Binding a minibinder to the loops and strands of a SpoOM protein

A protein surface that mixes charges, exposed backbone and nonpolar side chains poses a problem of compensation. A binder must displace water from the nonpolar parts while supplying a partner for each polar group it buries. The site considered here, on the SpoOM protein of Marinoscillum furvescens, is such a surface, formed largely by loops with a few strand residues. All structures and binding outcomes below come from computational prediction, and none has been measured in an experiment.

Target sequence: MGVINKLKNYVTGQGARVEMAFGNPEINGPEALQVTLTAEATDDVLYAEQVILQLRAIERSASSHVLYSDDLVLDKQVQLSPGQPSKWEQSVAIPPHIAGTFVGKHSSFHWEVRGRLEAAGIDPKSEWQKFFVNRIPTTEH

Starting binder, 67 residues: SKRERLLKALEKALEQFKDDEEARKEIEELIKRAKAGEPWQKVIKEAKGFSAGLNNLAYQLLAEENQ

Predicted structure:
């Protein structure tokens, strides 16, 4: 019975449900983003080589450009079973040399995070979720 | 100097928006004002919404001024 589900999950990336939650989706100054990632296998045991939190900042104008990208490894070699959700908490530092969130006349800039399980086939992942970075003047060094 | 950093960033933004006539004209006007001696603080505040580079520079320059 697991073979059919494994093939389906392998090509769809739906072997686990991955969700993100923020402590506060609007951060100020030196605050770190507090993130909770949860994952639960859907119908069969899933082996994930890594549990990854993806952070990016994107400028959108006529086209989109990822201006900052970082992957944080939250865990390794994790086995997920249906009915047994797993949870990871992470404080994510926001680099001070990158712009805060803005919506301007000619472009906009957004910060996003996504949870991803590095697994066989297409990786199970959450949606990209935006958060707001209020930029405070950077203290030198 | 802060004026030189502003001009460099404006030239970079000009290239980014070279195919957007409206944005290009606005950036060219800001470059002209900066070269004509207008206070860099005024120019950067008007420029900061054009791109992530100009927005970040605005915060950096204003933060440095307050030290």
């Amino acid at each position: 019975m697991g073979v059919i589900n494994k093939l389906k999950n392998y090509v769809t990336g739906q072997g686990a449900r991955v969700e993100m939650a923020f402590g506060n989706p609007e951060i100020n100054g030196p605050e770190a983003l507090q993130v909770t990632l949860t994952a639960e296998a859907t119908d069969d045991v899933l082996y994930a080589e890594q549990v990854i939190l993806q952070l990016r900042a994107i400028e959108r104008s006529a086209s989109s450009h990822v201006l900052y990208s970082d992957d944080l490894v939250l865990d390794k070699q994790v086995q997920l079973s249906p009915g047994q959700p797993s949870k990871w908490e992470q404080s994510v530092a926001i680099p001070p040399h990158i712009a805060g969130t803005f919506v301007g006349k000619h472009s906009s800039f957004h910060w996003e995070v996504r949870g991803r399980l590095e697994a066989a086939g297409i990786d199970p992942k959450s949606e990209w979720q935006k958060f707001f970075v209020n930029r405070i003047p950077t203290t030198e060094h | 100097s802060k004026r030189e950093r502003l001009l460099k960033a404006l030239e970079k933004a000009l290239e980014q928006f070279k195919d957007d006539e409206e944005a290009r004209k606005e950036i060219e006007e800001l470059i002209k004002r900066a070269k004509a001696g207008e206070p860099w603080q005024k120019v950067i505040k008007e420029a900061k919404g054009f791109s992530a580079g100009l927005n970040n520079l605005a915060y950096q320059l204003l933060a440095e001024e307050n030290q």

The binder's first two helices meet target E59, K105 and H106. A binder loop runs past target S107 into the fourth helix, which lies against target H97, A99, F102, F109 and R135. Every replacement is made in the binder, and each design is compared with the baseline, the best design up to that point.

The first design makes E26D and F50V. In the second helix, E26 forms a salt bridge with target K105 and a hydrogen bond with H106, while F50, in the loop, rests on H106 and bonds through its backbone to S107. Predicted affinity increases, and this becomes the baseline. D26 keeps both polar interactions, and V50 keeps the backbone bond without the ring contact. A shorter acid may pair at less cost in flexibility, though either replacement could be responsible.

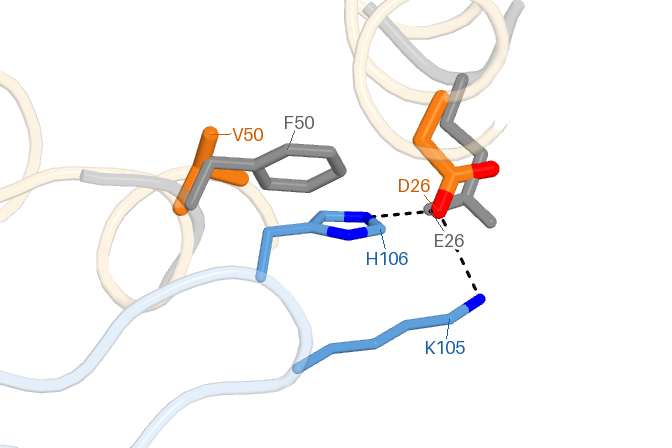
E26D and F50V beside target K105 and H106, with old side chains gray, new ones orange and target residues blue. These views use one predicted model apiece and draw its polar contacts as dashes; a bond that most other predictions lack is treated as absent in the text.

Next come A23L and D26Q, where A23 sits against target H106 and D26 engages K105 and H106. The predicted loss is large. No reliable bound arrangement emerges, so new contacts cannot be read. Leucine may crowd the histidine, and glutamine cannot form a salt bridge.

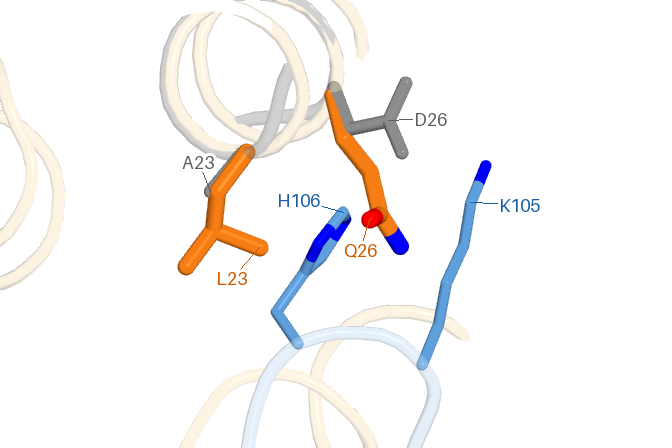
D26Q and A23L, overlaid on the earlier pose, with target K105 and H106.

F17Y and A63V alter a first-helix ring lying on target S61 and H106 and a fourth-helix alanine that grazes T138. This design is predicted to bind far worse. Its placement is uncertain, but the added hydroxyl may lack room or a partner.

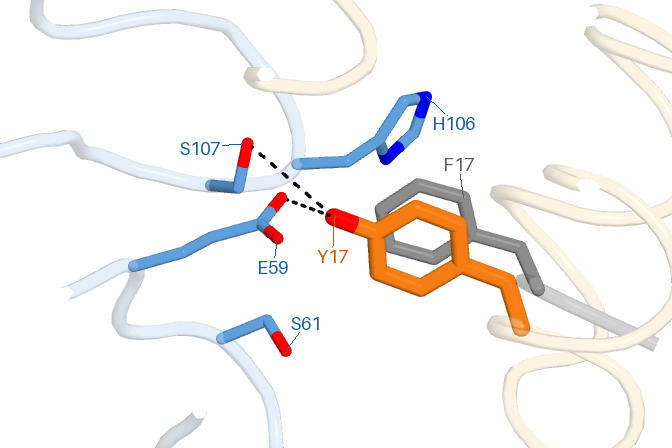
F17Y with target E59, S61, H106 and S107.

Another design combines A23Q, N56D, L62F and A63T. A23 touches target H106, while along the fourth helix N56 contacts A99 and bonds to the H97 backbone, L62 meets P137 and A63 brushes T138. Predicted affinity decreases sharply, with no dependable pose. One possible cause is that aspartate, unlike asparagine, cannot donate a hydrogen bond to a backbone carbonyl.

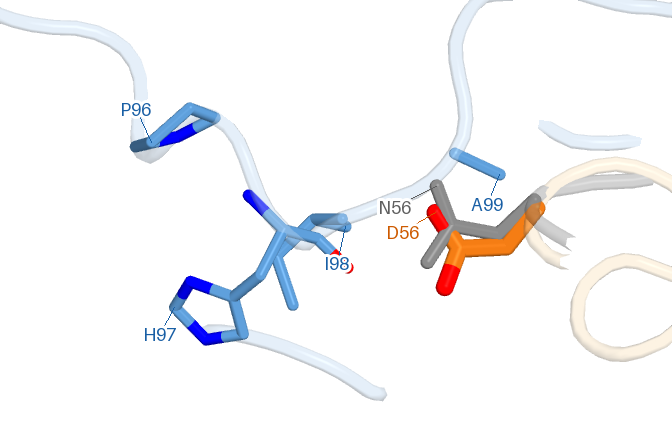
N56D, overlaid on the earlier pose, with target P96, H97, I98 and A99.

E22Q, D26E, N56S and A63K change both acids paired with target K105, the asparagine bonded to H97 and the alanine near T138. The result is a predicted loss. The binder again has no trustworthy placement, leaving the cause unresolved.

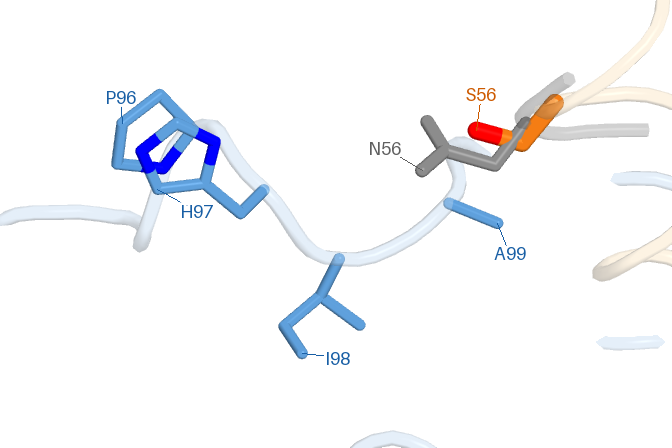
N56S with target P96, H97, I98 and A99.

The following design carries E22T, K48A, N55V and L62V. E22 pairs with target K105 and touches H106, K48 skims F102, N55 rests on F102, and L62 lies on P137. It is predicted to bind worse. V55 contacts both A99 and F102, but T22 only brushes H106, and A48 and V62 make no lasting contact. The lost salt bridge and packing may outweigh what valine adds at 55.

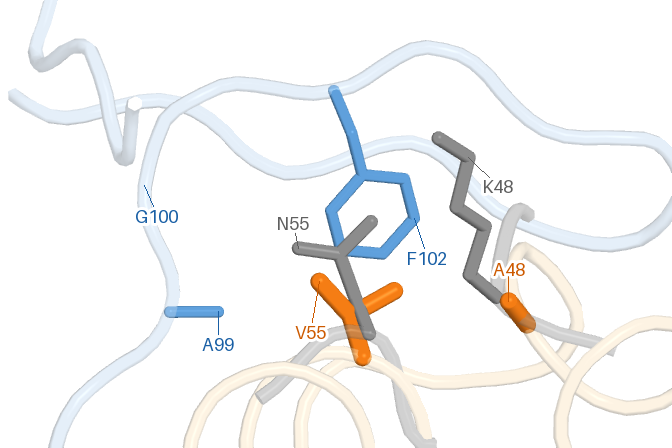
N55V and K48A with target A99, G100 and F102.

G49D and Y59L replace a loop glycine lightly touching target F102 and G104 through S107, and a fourth-helix tyrosine lying across R135, I136 and P137. There is a predicted gain, and both enter the baseline. D49 makes a backbone-to-backbone hydrogen bond with target K105, while L59 only grazes R135 and P137. Binder Q16 also reaches target H65 and F17 reaches S107, although V50 loses its backbone bond. Replacing glycine may restrict the loop to a useful shape.

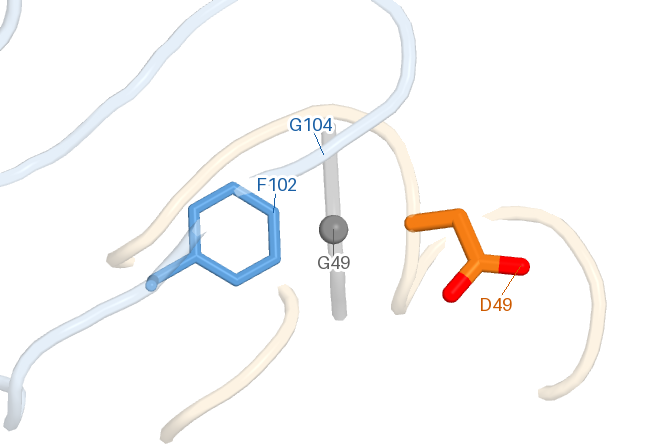
G49D with target F102 and G104.

A36N, K48L, N55Q and N56M follow. A36 has no steady target contact, K48 skims target F102, N55 rests on F102 and N56 on A99. Predicted affinity increases, and all four are carried forward. Q55 lies on A99 and bonds to the G100 backbone, and M56 covers I98 and A99, while N36 and L48 add no new contact. Binder D49 now lies against F102 and G104, and V50 regains its bond to S107, though the H65 and S61 contacts go. The longer side chains at 55 and 56 plausibly suit a target loop offering both backbone partners and nonpolar surface.

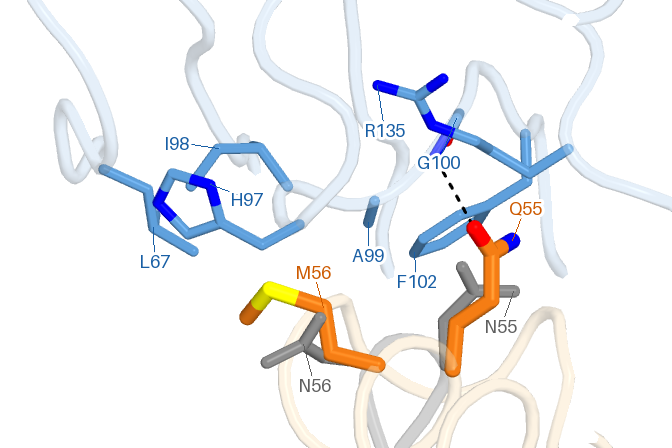
N56M and N55Q, with the old binder overlaid on the new pose, near target I98, A99, G100 and F102.

The next design makes S51T, A52L, Q55H and L59A. S51 lies lightly against target E59, F102 and S107, and A52 touches F109 and bonds through its backbone to target E59. Q55 engages A99 and G100, and L59 rests on R135. Binding is predicted to be worse. The pose shifts, with L52 against target E59, F102 and F109 and its backbone bonded to S107. T51 makes only light contacts, H55 meets F102 without the G100 bond, A59 loses contact and binder F17 leaves H106. The bulk at 52 may push the binder out of register.

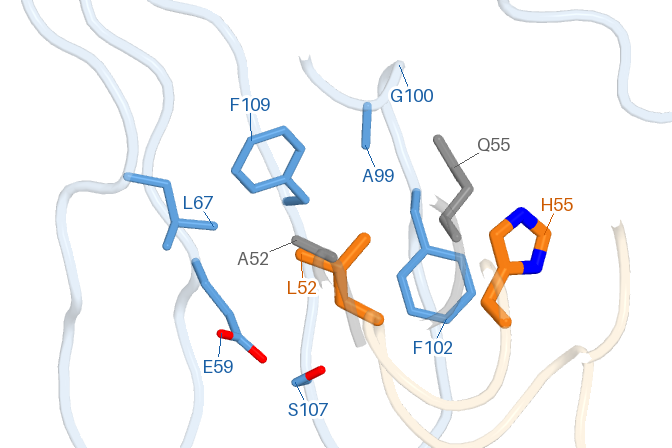
A52L and Q55H with target E59, G100, F102, S107 and F109.

Q16H, V50A, A52K and L59K affect the two residues bonded to target E59 (Q16 and A52), the valine bonded to S107 and the leucine on R135. A large predicted loss follows, and the complex cannot be placed with confidence. Lysine may be too large at 52, and at 59 it could be repelled by the target's arginine.

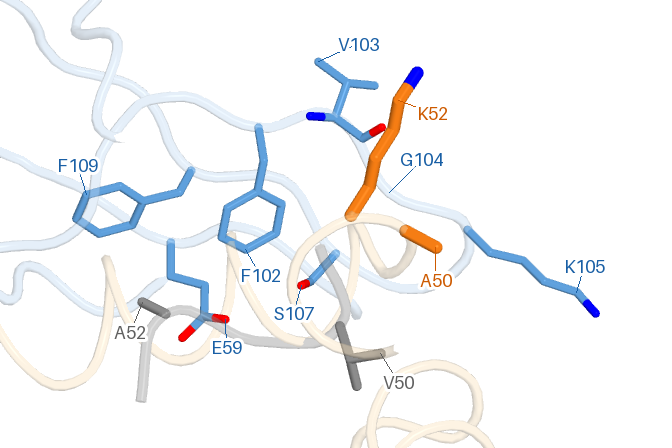
A52K and V50A, overlaid on the earlier pose, with target E59, F102, S107 and F109.

F17A and L48I change the ring on target H106 and S107 and the leucine skimming F102. Predicted affinity decreases greatly. I48 finds target I136, but A17 makes no steady contact, and binder Q16 loses its bond to target E59. Removing the ring probably leaves the first helix poorly seated.

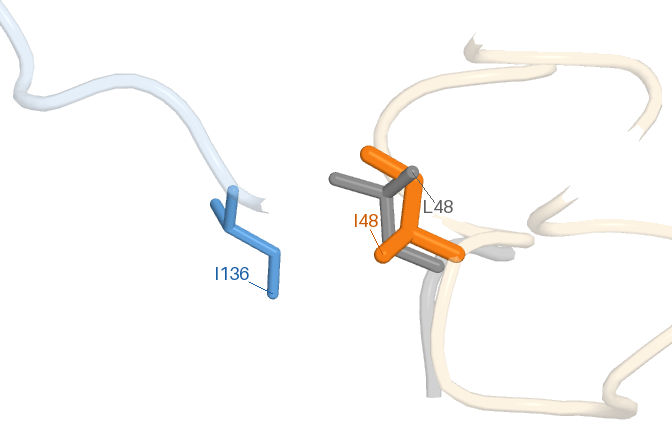
L48I with target I136.

Another design carries D26T, D49Y, V50L and M56S. D26 engages target K105 and H106, D49 lies on F102 and G104, V50 bonds to S107, and M56 covers I98 and A99. Predicted affinity is essentially unchanged, and the baseline stays. T26 loses contact, but binder D20 gains a hydrogen bond to H106. Y49 rests on F102, L50 keeps the backbone bond, and S56 touches I98 and bonds to the A99 backbone. These exchanges may offset one another, and they suggest that neither the acid at 26 nor methionine at 56 is indispensable.

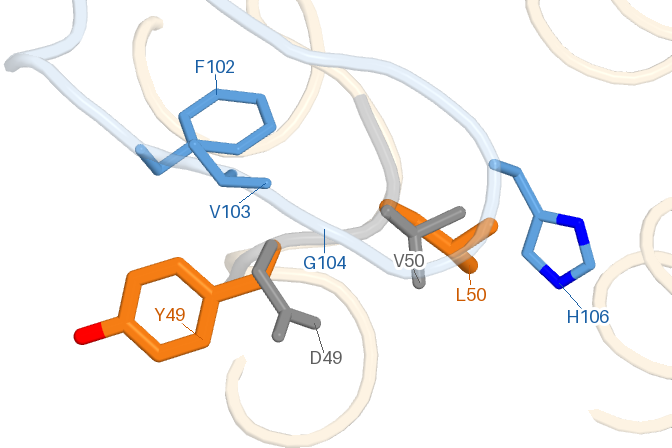
D49Y and V50L with target F102, V103, G104 and H106.

D26M, S51N, M56H and L59H replace the aspartate at target K105 and H106, the serine near S107, the methionine on I98 and A99, and the leucine on R135. The design is predicted to bind much worse. With no credible pose, the loss cannot be traced to particular contacts.

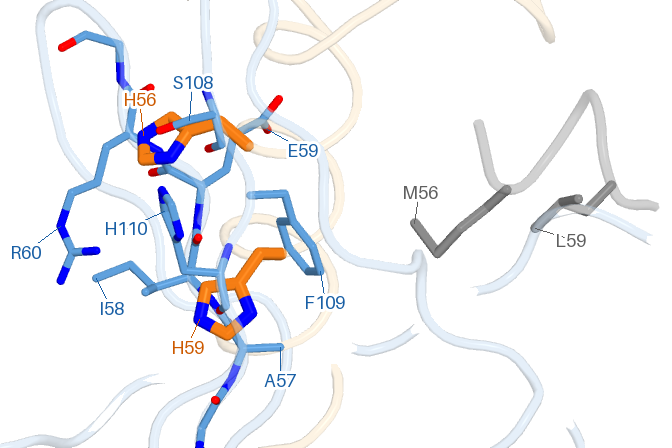
M56H and L59H, overlaid on the earlier pose, with target residues including E59, S61 and F109.

F17H and L59E put polar groups in place of the phenylalanine on target H106 and S107 and the leucine on R135. The predicted loss is again large. Binder H17 still touches H106 but not S107, and the new glutamate lies against R135 without forming a salt bridge. Both positions may pay to shed water and gain no polar bond in return.

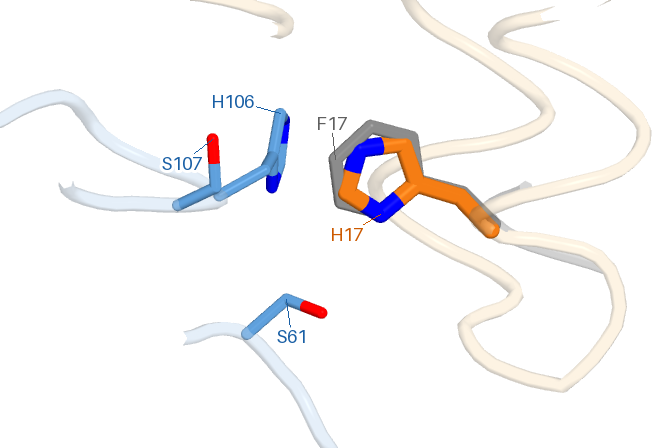
F17H with target S61, H106 and S107.

A34V, K45N, V50I and L62Y come next. Of the old residues only V50 steadily contacts the target, through its backbone bond to S107. This design is predicted to bind better and becomes the baseline. I50 keeps that bond, and the other three make no lasting contact. The interface does not explain the gain, which might arise within the binder's own fold.

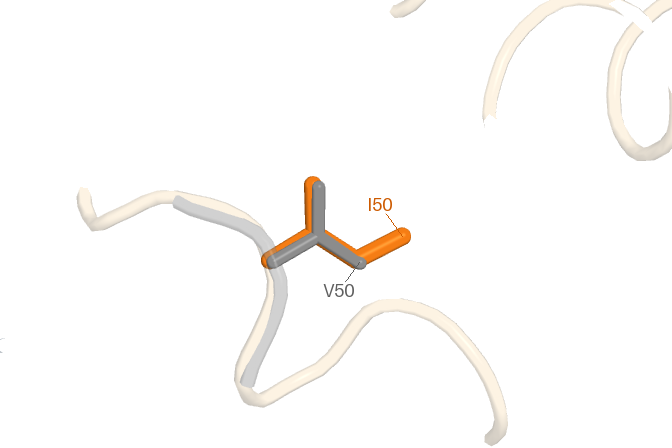
V50I, with no target residue close enough to be drawn.

Q16R, A23Q, I50L and S51F alter the glutamine bonded to target E59, the alanine on H106, the isoleucine bonded to S107 and the serine beside it. Predicted affinity decreases. R16 forms a salt bridge with target E59 and a hydrogen bond with H65, Q23 touches H106, L50 keeps its backbone bond, and F51 makes only light contacts. Binder F17, however, leaves H106 and S107. The larger side chains may displace the ring, at a cost the new bonds do not repay.

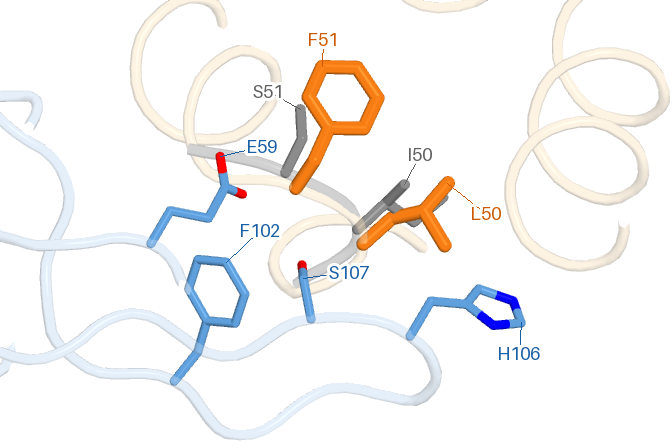
I50L and S51F with target E59, F102, H106 and S107.

The best design overall is the baseline completed by A34V, K45N, V50I and L62Y. It also carries E26D, A36N, K48L, G49D, N55Q, N56M and Y59L. It is predicted to bind far better than the start, and its interface is modelled with confidence.

Final sequence: SKRERLLKALEKALEQFKDDEEARKDIEELIKRVKNGEPWQKVINEALDISAGLQMLALQLYAEENQ

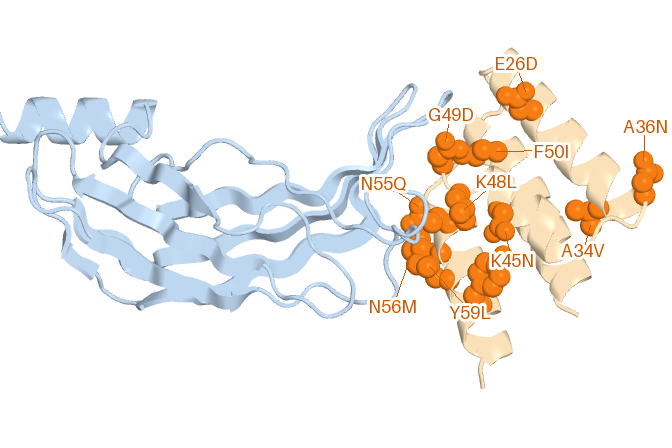
The final complex, with the target pale blue, the binder pale orange and side chains that differ from the start as orange spheres.

Because replacements always come in groups, the preferences of this target are inferences. Around target K105, H106 and S107, the predictions favor phenylalanine at binder position 17, a small alanine at 23 and aspartate at 26, although threonine at 26 is tolerated when another residue bonds to H106. They favor glutamine at 16 and alanine at 52 for hydrogen bonds to target E59, from the backbone in the case of 52. In the binder loop, they favor aspartate over glycine at 49, beside target F102 and G104, and isoleucine or valine at 50, whose backbone bonds to S107. Along the fourth helix, they favor glutamine at 55 to reach the target's G100 backbone, methionine at 56 to cover I98 and A99, and leucine at 59 against R135. They weigh against replacing F17, enlarging 23, 51 or 52, and putting charged or polar groups at binder position 59, since every design that does so has a predicted loss.